User: The target is a DUF4440 domain-containing protein from Actinomycetes.

Target sequence: MRENDEVGQVLELERQLQRAETRRDRSRLVALLADDFVEIGASGVVWTKQSILELLGGESTADGIIEVHDLSGRILDVGVVLVQWTSRRSGRRARRSSIWRRTSDGWELVHHQGTPVVDGPPDRTG

Starting antibody Fv, numbered sequentially along each chain: VH: EVQLVESGGGLVQPGGSLRLSCAASGFTFSNYFIHWVRQAPGKGLEWVASIMAAAGATSYADSVKGRFTISADTSKNTAYLQMNSLRAEDTAVYYCARVGNLTFAYWGQGTLVTVSS VL: DIQMTQSPSSLSASVGDRVTITCRASQSILKLLAWYQQKPGKAPKLLIYSASKLQSGVPSRFSGSRSGTDFTLTISSLQPEDFATYYCQQGLKYPYTFGQGTKVEIK

The predicted pose of the binder on its target:
């Protein structure tokens, strides 16, 4: 598989994970998350694959659409892609990084981390 | 090492209340879902409830909704199951459990709750 | 809710026998199936997770397999310490549900 094709595939998967229909699709989430998946949320909470699946199973709606800004990816090694982007949801921004690993069936998310952007008092007009 | 120790079981009349405790150690308590699973005498296993303290996330089996409340005290690394309006069919050994490898790898010893006149 | 149907409900076998226990899910649970061993008066002990992965410290005579929604626990050579009740459990979604159990008795 060519490098440009792999980065493009992974970026599309990262976008799909932000969609409400994907986050409600238990089978899709199980396929996309590595068994050793870890997420460090913007609040500092550490999530495992099981705990994130349990959380999303009890919650069907977020407090807004997650906007994806400045999405980029680069190959770190054969079958390993780093993704970076900035999220915006309900006026809050966070910088995001993800590490994706190739599998026999496609790609799996191994790590996700959000860091809140604090660039002055938040504008809560909207 | 992960350890879970249940306490608070006992004999209670129908309609009564009881609070179970699950004292946890050996892991970052607030970052994991803590589960209650029960087993009626001579019967199989039934998942009851779960909590993750850091997210304030809870879930309940339909058989206990409205009667049982799961909570946690992160300063004591302890989860609680408040059981109200107890019925005979709530008689069981109650286990506290935590996920290790996508399933319940860690279990406490269990505490017996008997609901009888 | 996802129903888990175990069979047989009990069996008797001799030391050294190959024992097979099956579990069927009422709908797809992918590979999210666990097997537990429970001895009288004790908590369940995890044997197999993700359908086929052996939990640390579990003897290699235990194995698991999957075909669609049918799952199998195999004990390749039964030992005296293996008499117990065995449960399957789906870990896909709440409520987590268990099979009714299979009691394995030594002849």
């Amino acid at each position: 598989m060519r490098e440009n094709d792999e980065v493009g595939q992974v970026l599309e998967l990262e976008r799909q994970l932000q969609r409400a229909e994907t986050r409600r699709d238990r089978s899709r989430l199980v396929a996309l998350l590595a068994d050793d998946f870890v997420e460090i949320g913007a609040s500092g909470v550490v999530w495992t694959k099981q705990s994130i699946l349990e959380l999303l199973g009890g919650e069907s709606t977020a407090d807004g659409i997650i906007e994806v800004h400045d999405l980029s990816g680069r190959i770190l090694d054969v079958g390993v892609v780093l993704v970076q982007w900035t999220s915006r949801r309900s006026g809050r921004r966070a910088r995001r990084s993800s590490i994706w690993r190739r599998t026999s069936d496609g790609w799996e998310l191994v790590h996700h981390q959000g860091t809140p952007v604090v660039d002055g008092p938040p504008d809560r007009t909207g | 090492e992960v350890q879970l120790v249940e306490s608070g079981g006992g004999l209670v009349q129908p309609g009564g209340s009881l609070r179970l405790s699950c004292a946890a150690s050996g892991f970052t308590f607030s970052n994991y879902f803590i589960h209650w699973v029960r087993q009626a005498p001579g019967k199989g296993l039934e998942w009851v409830a779960s909590i993750m303290a850091a997210a304030g996330a809870t879930s309940y089996a339909d058989s206990v909704k409205g009667r049982f409340t799961i909570s946690a005290d992160t300063s004591k690394n302890t989860a609680y199951l408040q059981m109200n309006s107890l019925r005979a069919e709530d008689t069981a050994v109650y286990y506290c459990a935590r996920v290790g490898n996508l399933t319940f790898a860690y279990w406490g010893q269990g505490t017996l709750v008997t609901v009888s006149s | 809710d996802i129903q888990m149907t175990q069979s047989p409900s009990s069996l008797s076998a001799s030391v050294g026998d190959r024992v097979t226990i099956t579990c069927r899910a009422s709908q797809s649970i992918l590979k999210l199936l666990a097997w537990y061993q429970q001895k009288p008066g004790k908590a369940p002990k995890l044997l197999i997770y993700s359908a086929s992965k052996l939990q640390s410290g579990v003897p290699s005579r235990f194995s698991g397999s999957r075909s669609g929604t049918d799952f199998t626990l195999t004990i390749s050579s039964l030992q005296p310490e293996d008499f117990a009740t065995y449960y399957c459990q789906q870990g896909l979604k709440y409520p987590y549900t268990f099979g009714q159990g299979t009691k394995v008795e030594i002849k």

Expert: The structures and the effect of every swap are inferred from computational predictions, not measured.

User: What does heavy A54R do?

Expert: It is predicted to diminish binding. Heavy Ala54, in CDR-H2, rests against Val45 on a target strand, while the arginine candidate cannot be placed reliably. A long, charged side chain probably suits this nonpolar spot poorly.

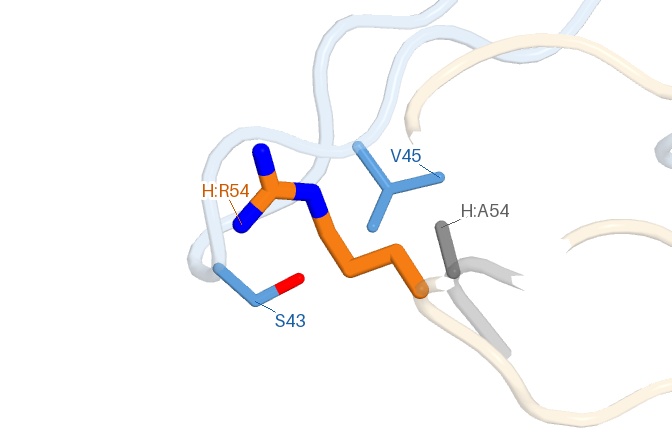
Heavy A54R beside target Ser43 and Val45, with the old side chain gray, the new one orange and target residues blue. Throughout, dashed lines are the polar contacts of just the one model drawn; the discussion ignores those that don't recur across predictions.

User: What about heavy V99L?

Expert: This is a large predicted gain, and the candidate becomes the incumbent. In CDR-H3, valine only grazes the target's helical residues Gln50 and Glu54. Leucine packs against both, and the backbones of heavy Leu99, Asn101 and Leu102 now hydrogen-bond to Gln50. Light Tyr94 also gains contact with target Gly57. The extra reach of leucine may seat the whole loop against the helix.

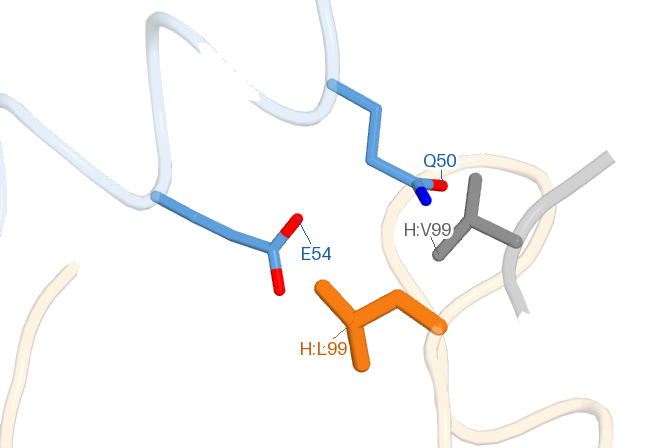
Heavy V99L with target Gln50 and Glu54.

User: And heavy M52F?

Expert: It ranks worse than the incumbent. Heavy Met52, in CDR-H2, lies against target Trp47. Phenylalanine keeps that contact and adds target Val45 and Ser51, so touching more is no advantage here. Flexible methionine may fit more comfortably than a rigid ring.

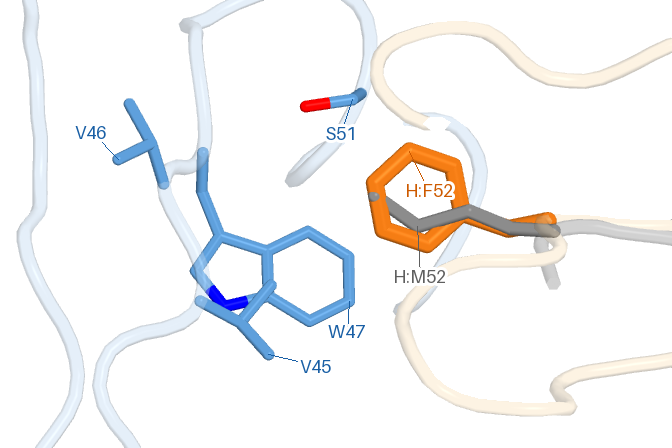
Heavy M52F among target Val45, Val46, Trp47 and Ser51.

User: How do heavy Y32W, N101H and L102Y fare with light Y94I?

Expert: They rank about level, so the incumbent stays. Heavy Trp32 still only brushes target Gln50, heavy His101 keeps the backbone bond to it, and heavy Tyr102 adds packing against target Lys49. However, light Ile94 gives up tyrosine's packing on target Gly57 and Gly58, and heavy Leu99 loses its hydrogen bond. These effects may cancel.

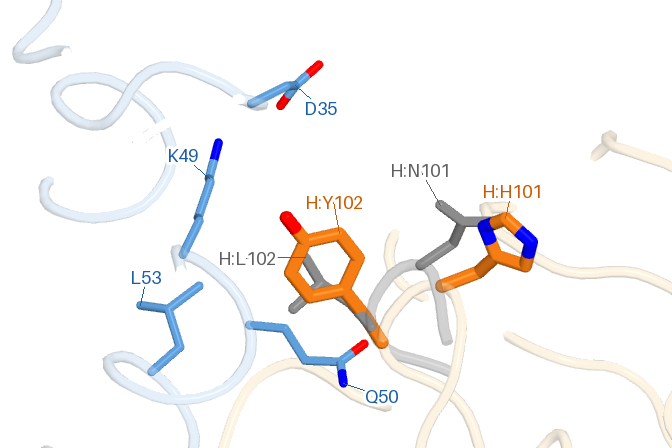
Heavy L102Y and N101H near target Lys49, Gln50 and Leu53.

User: What happens with heavy A54G, G100V and N101D?

Expert: They are predicted to destabilize the complex severely, leaving no dependable pose. Glycine removes the methyl group that meets target Val45, while valine adds bulk and aspartate adds charge where CDR-H3 approaches target Gln50. Any of these could be responsible.

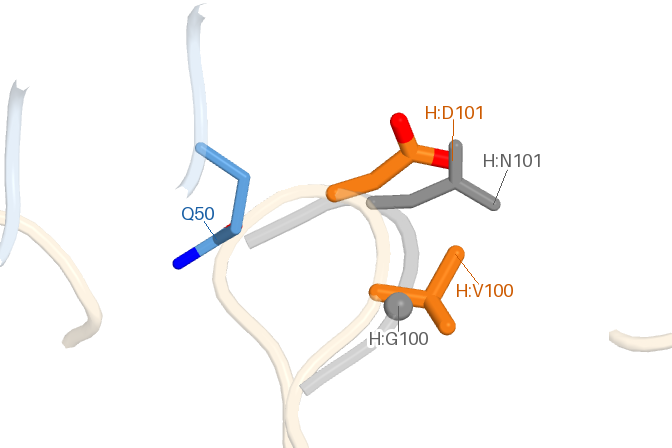
Heavy N101D and G100V beside target Gln50.

User: And heavy A53P and L99V with light K93D?

Expert: This candidate ranks far worse. Light Asp93, in CDR-L3, gains a salt bridge to target Arg26, but heavy Val99 loses its hold on target Gln50, as does the backbone of heavy Asn101. That is consistent with leucine's earlier benefit, though heavy Pro53, which has no stable target contact, might also distort CDR-H2.

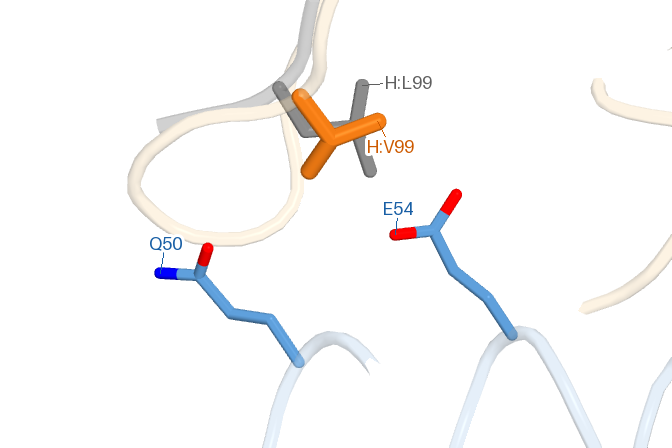
Heavy L99V with target Gln50 and Glu54.

User: What if heavy M52F comes with heavy T103A and light K93F?

Expert: Predicted binding is essentially unchanged, and the incumbent remains. Heavy Phe52 adds target Val45 to its Trp47 contact, heavy position 103 stays off the interface, and light Phe93 leans on target Arg26 as lysine does. Since M52F alone is unfavorable, its companions may be compensating.

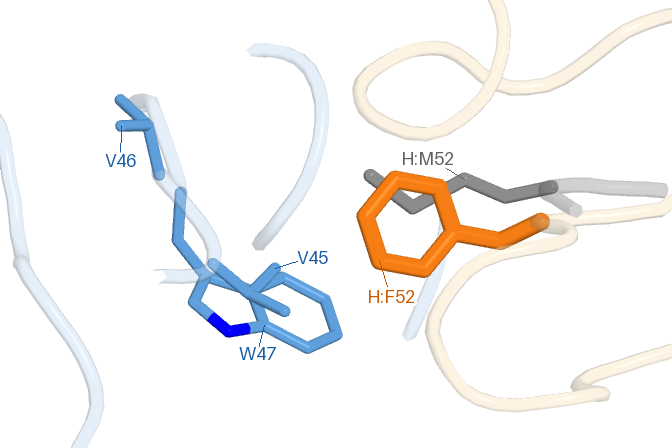
Heavy M52F beside target Val45, Val46 and Trp47.

User: How about heavy G100S and N101K with light K93F?

Expert: Together they are predicted to boost binding, and all are carried into the new incumbent. The contacts don't show why: heavy Ser100 still skims target Gln50, heavy Lys101 retains the backbone bond to it, and light Phe93 still meets target Arg26. An aromatic ring may be a better neighbor for arginine than a positive lysine, but no candidate isolates that swap.

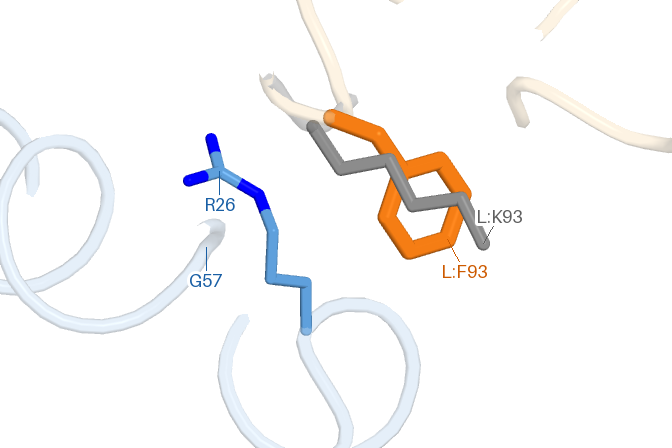
Light K93F near target Arg26 and Gly57.

User: What do heavy K101Y and L102A do alongside light Y94E and Y96M?

Expert: The result is a large predicted loss, with no trustworthy pose. In the incumbent, heavy Leu102 packs against target Gln50 and Leu53, while light Tyr94 covers target Glu54, Gly57 and Gly58 and hydrogen-bonds to the Glu54 backbone. Alanine probably sacrifices packing, and glutamate may be repelled by Glu54, although the other swaps could contribute.

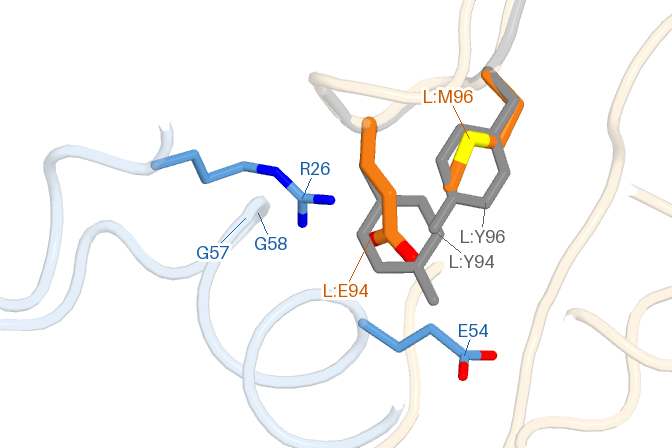
Light Y94E and Y96M, overlaid on the earlier design's pose, with target Arg26, Glu54, Gly57 and Gly58.

User: And heavy M52F alone, on this incumbent?

Expert: It is predicted to diminish binding sharply. The ring again reaches target Val45 and Ser51 as well as Trp47, and light Tyr94 loses its bond to the target Glu54 backbone. The bulk may shift how the antibody sits, with effects beyond CDR-H2.

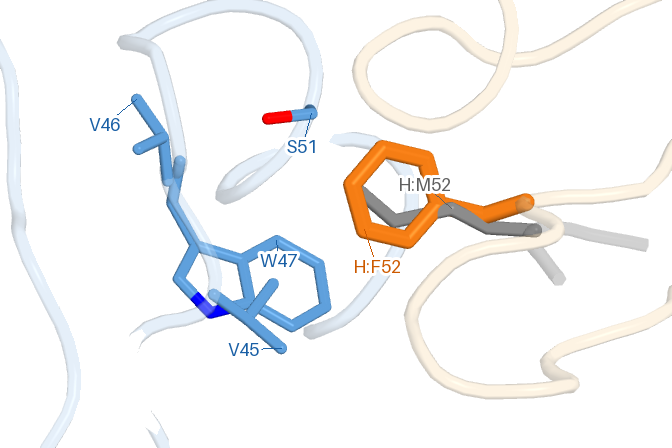
Heavy M52F with target Val45, Val46, Trp47 and Ser51.

User: What about heavy L102P with light L30D, F93L and Y94R?

Expert: They rank far worse, and the binding pose is uncertain. Proline lacks the backbone NH that heavy Leu102 may use to bond with target Gln50. Aspartate puts a charge where light Leu30, in CDR-L1, touches target Ser27 and Val30, and CDR-L3 loses rings that face the target. Each is a plausible cost.

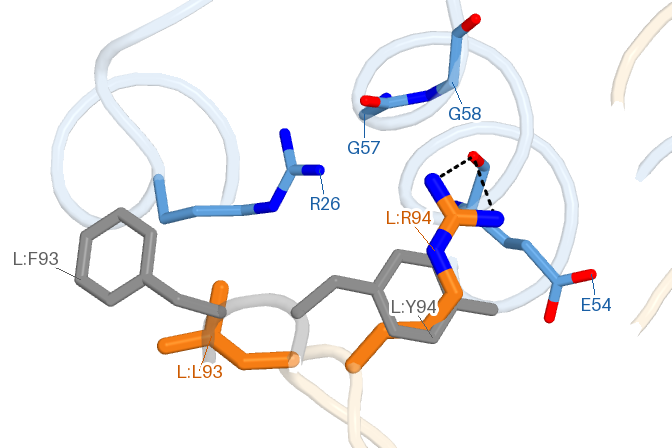
Light Y94R and F93L near target Arg26, Glu54, Gly57 and Gly58.

User: How does heavy A54M fare with light L30F, L92Y and Y94N?

Expert: The combination is predicted to destabilize the complex. Heavy Met54 keeps target Val45, and light Tyr92 keeps its packing and backbone bond with target Arg26. But light Phe30 loses target Val30, light Asn94 trades tyrosine's contacts for a backbone bond to target Gly57, and heavy Leu99 no longer bonds to target Gln50. The new bond apparently does not repay these losses.

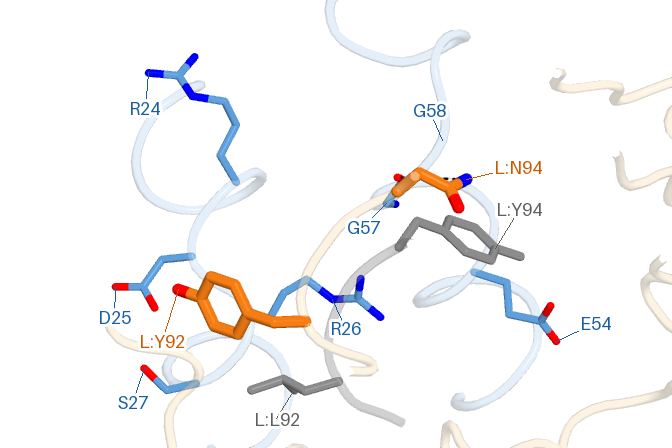
Light Y94N and L92Y with target Arg26, Ser27, Glu54 and Gly57.

User: And heavy F33L, S100L and L102V with light Y94D?

Expert: A steep predicted loss follows, without a reliable pose. Heavy Phe33, in CDR-H1, spans Ser51, Glu54 and Leu55 on the target helix, and leucine may cover them less well. Light Asp94 would also bring negative charge toward target Glu54. These effects cannot be separated from the CDR-H3 swaps.

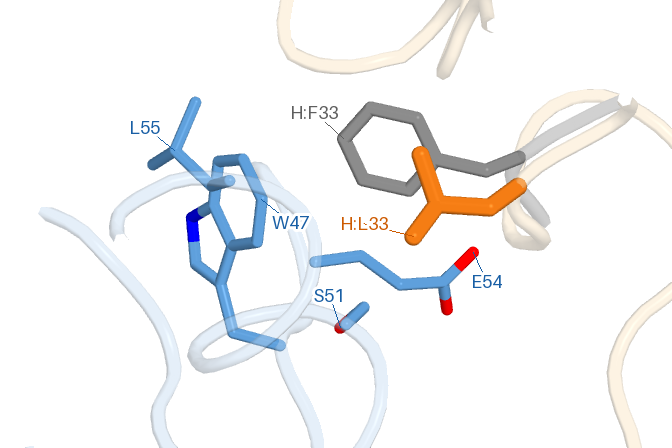
Heavy F33L, overlaid on the earlier design's pose, with target Trp47, Ser51, Glu54 and Leu55.

User: What comes of heavy Y32H, S59T, L102F and T103A?

Expert: They are predicted to stabilize the complex, making this the incumbent. Heavy Phe102 keeps leucine's contacts with target Gln50 and Leu53 and adds Lys49, perhaps by lying along its hydrocarbon stem. Heavy Thr59 just reaches target Gly58, while heavy His32 and Ala103 make no lasting contact. The ring is a plausible contributor, though it is never tested alone. Light Tyr94 loses its bond to the target Glu54 backbone, so that bond seems dispensable.

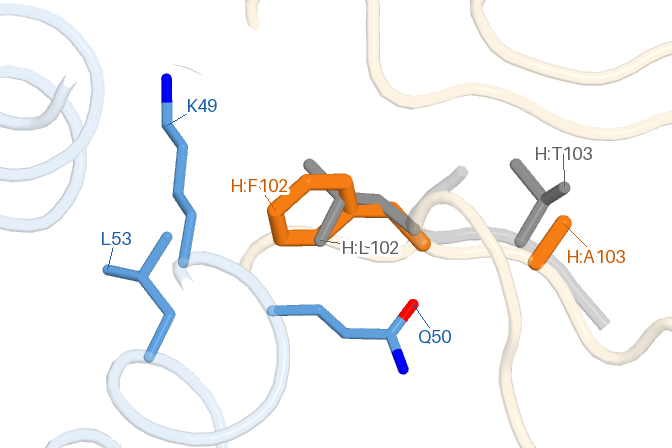
Heavy L102F and T103A near target Lys49, Gln50 and Leu53.

User: What about heavy F33Q with light L30H and Y94H?

Expert: Predicted binding is greatly diminished, and no convincing pose emerges. All these swaps make packing residues more polar: heavy Phe33 against the target helix, light Leu30 against target Ser27 and Val30, and light Tyr94 against target Glu54 and Gly57. Burying polar groups there may be costly.

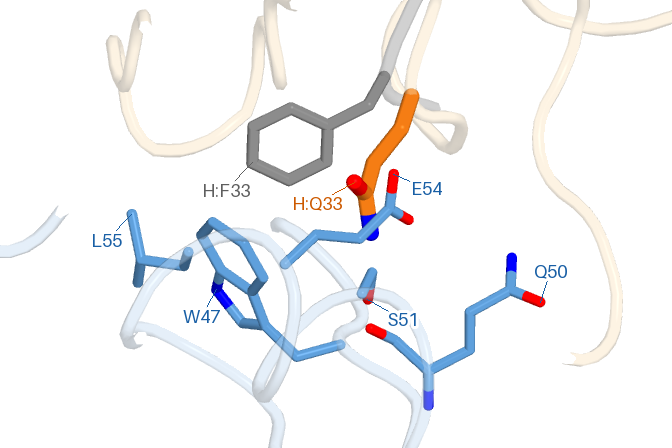
Heavy F33Q, overlaid on the earlier design's pose, with target Trp47, Ser51, Glu54 and Leu55.

User: And heavy F33R with light L30I, L92W and F93K?

Expert: This candidate ranks far worse and cannot be positioned with confidence. Heavy Arg33 could in principle pair with target Glu54, but it replaces the ring that also covers Ser51 and Leu55. Light Lys93 returns positive charge to the neighborhood of target Arg26, which light Trp92 may crowd. No single cause can be assigned.

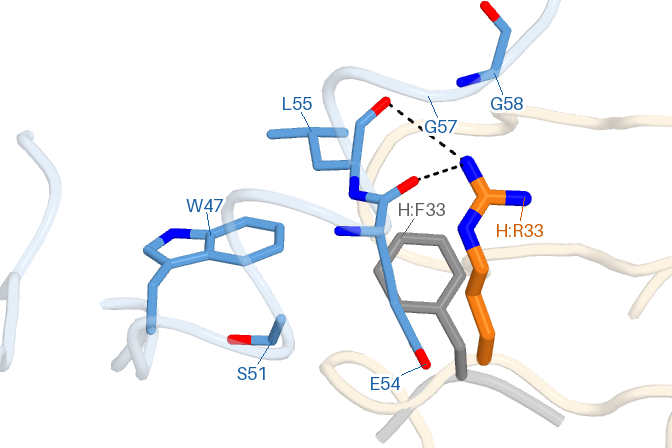
Heavy F33R near target Trp47, Ser51, Glu54 and Leu55.

User: Which design is best overall?

Expert: It carries heavy Y32H, S59T, V99L, G100S, N101K, L102F and T103A, plus light K93F. It ranks far better than the start, with a moderately confident predicted interface.

Final sequence: VH: EVQLVESGGGLVQPGGSLRLSCAASGFTFSNHFIHWVRQAPGKGLEWVASIMAAAGATTYADSVKGRFTISADTSKNTAYLQMNSLRAEDTAVYYCARLSKFAFAYWGQGTLVTVSS VL: DIQMTQSPSSLSASVGDRVTITCRASQSILKLLAWYQQKPGKAPKLLIYSASKLQSGVPSRFSGSRSGTDFTLTISSLQPEDFATYYCQQGLFYPYTFGQGTKVEIK

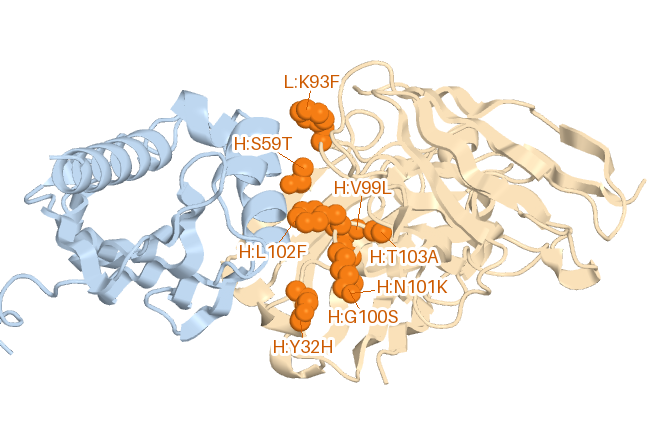
The final complex, with the target pale blue, the binder pale orange and side chains that differ from the start as orange spheres.

User: What does this target want from a binder?

Expert: The predictions favor hydrophobic packing and backbone hydrogen bonds around target Gln50 and Glu54. Leucine at heavy 99 has the clearest support. Heavy 101 bonds through its backbone and accepts several side chains, while heavy 102 suits a large hydrophobic or aromatic one. Heavy Phe33 covers the same helix, and heavy His35, never varied, hydrogen-bonds to target Glu54.

At target Val45 and Trp47, the favored arrangement is flexible heavy Met52 with small heavy Ala54 and Ala55. On the light chain, it is Leu30 against target Ser27 and Val30, Leu92 and Phe93 against target Arg26, and Tyr94 against target Glu54 and Gly57.

The predictions argue against phenylalanine at heavy 52, arginine at heavy 54 and valine at heavy 99. Replacing heavy Phe33 or putting a charge at light 94 also looks risky, although that evidence comes only from combined swaps.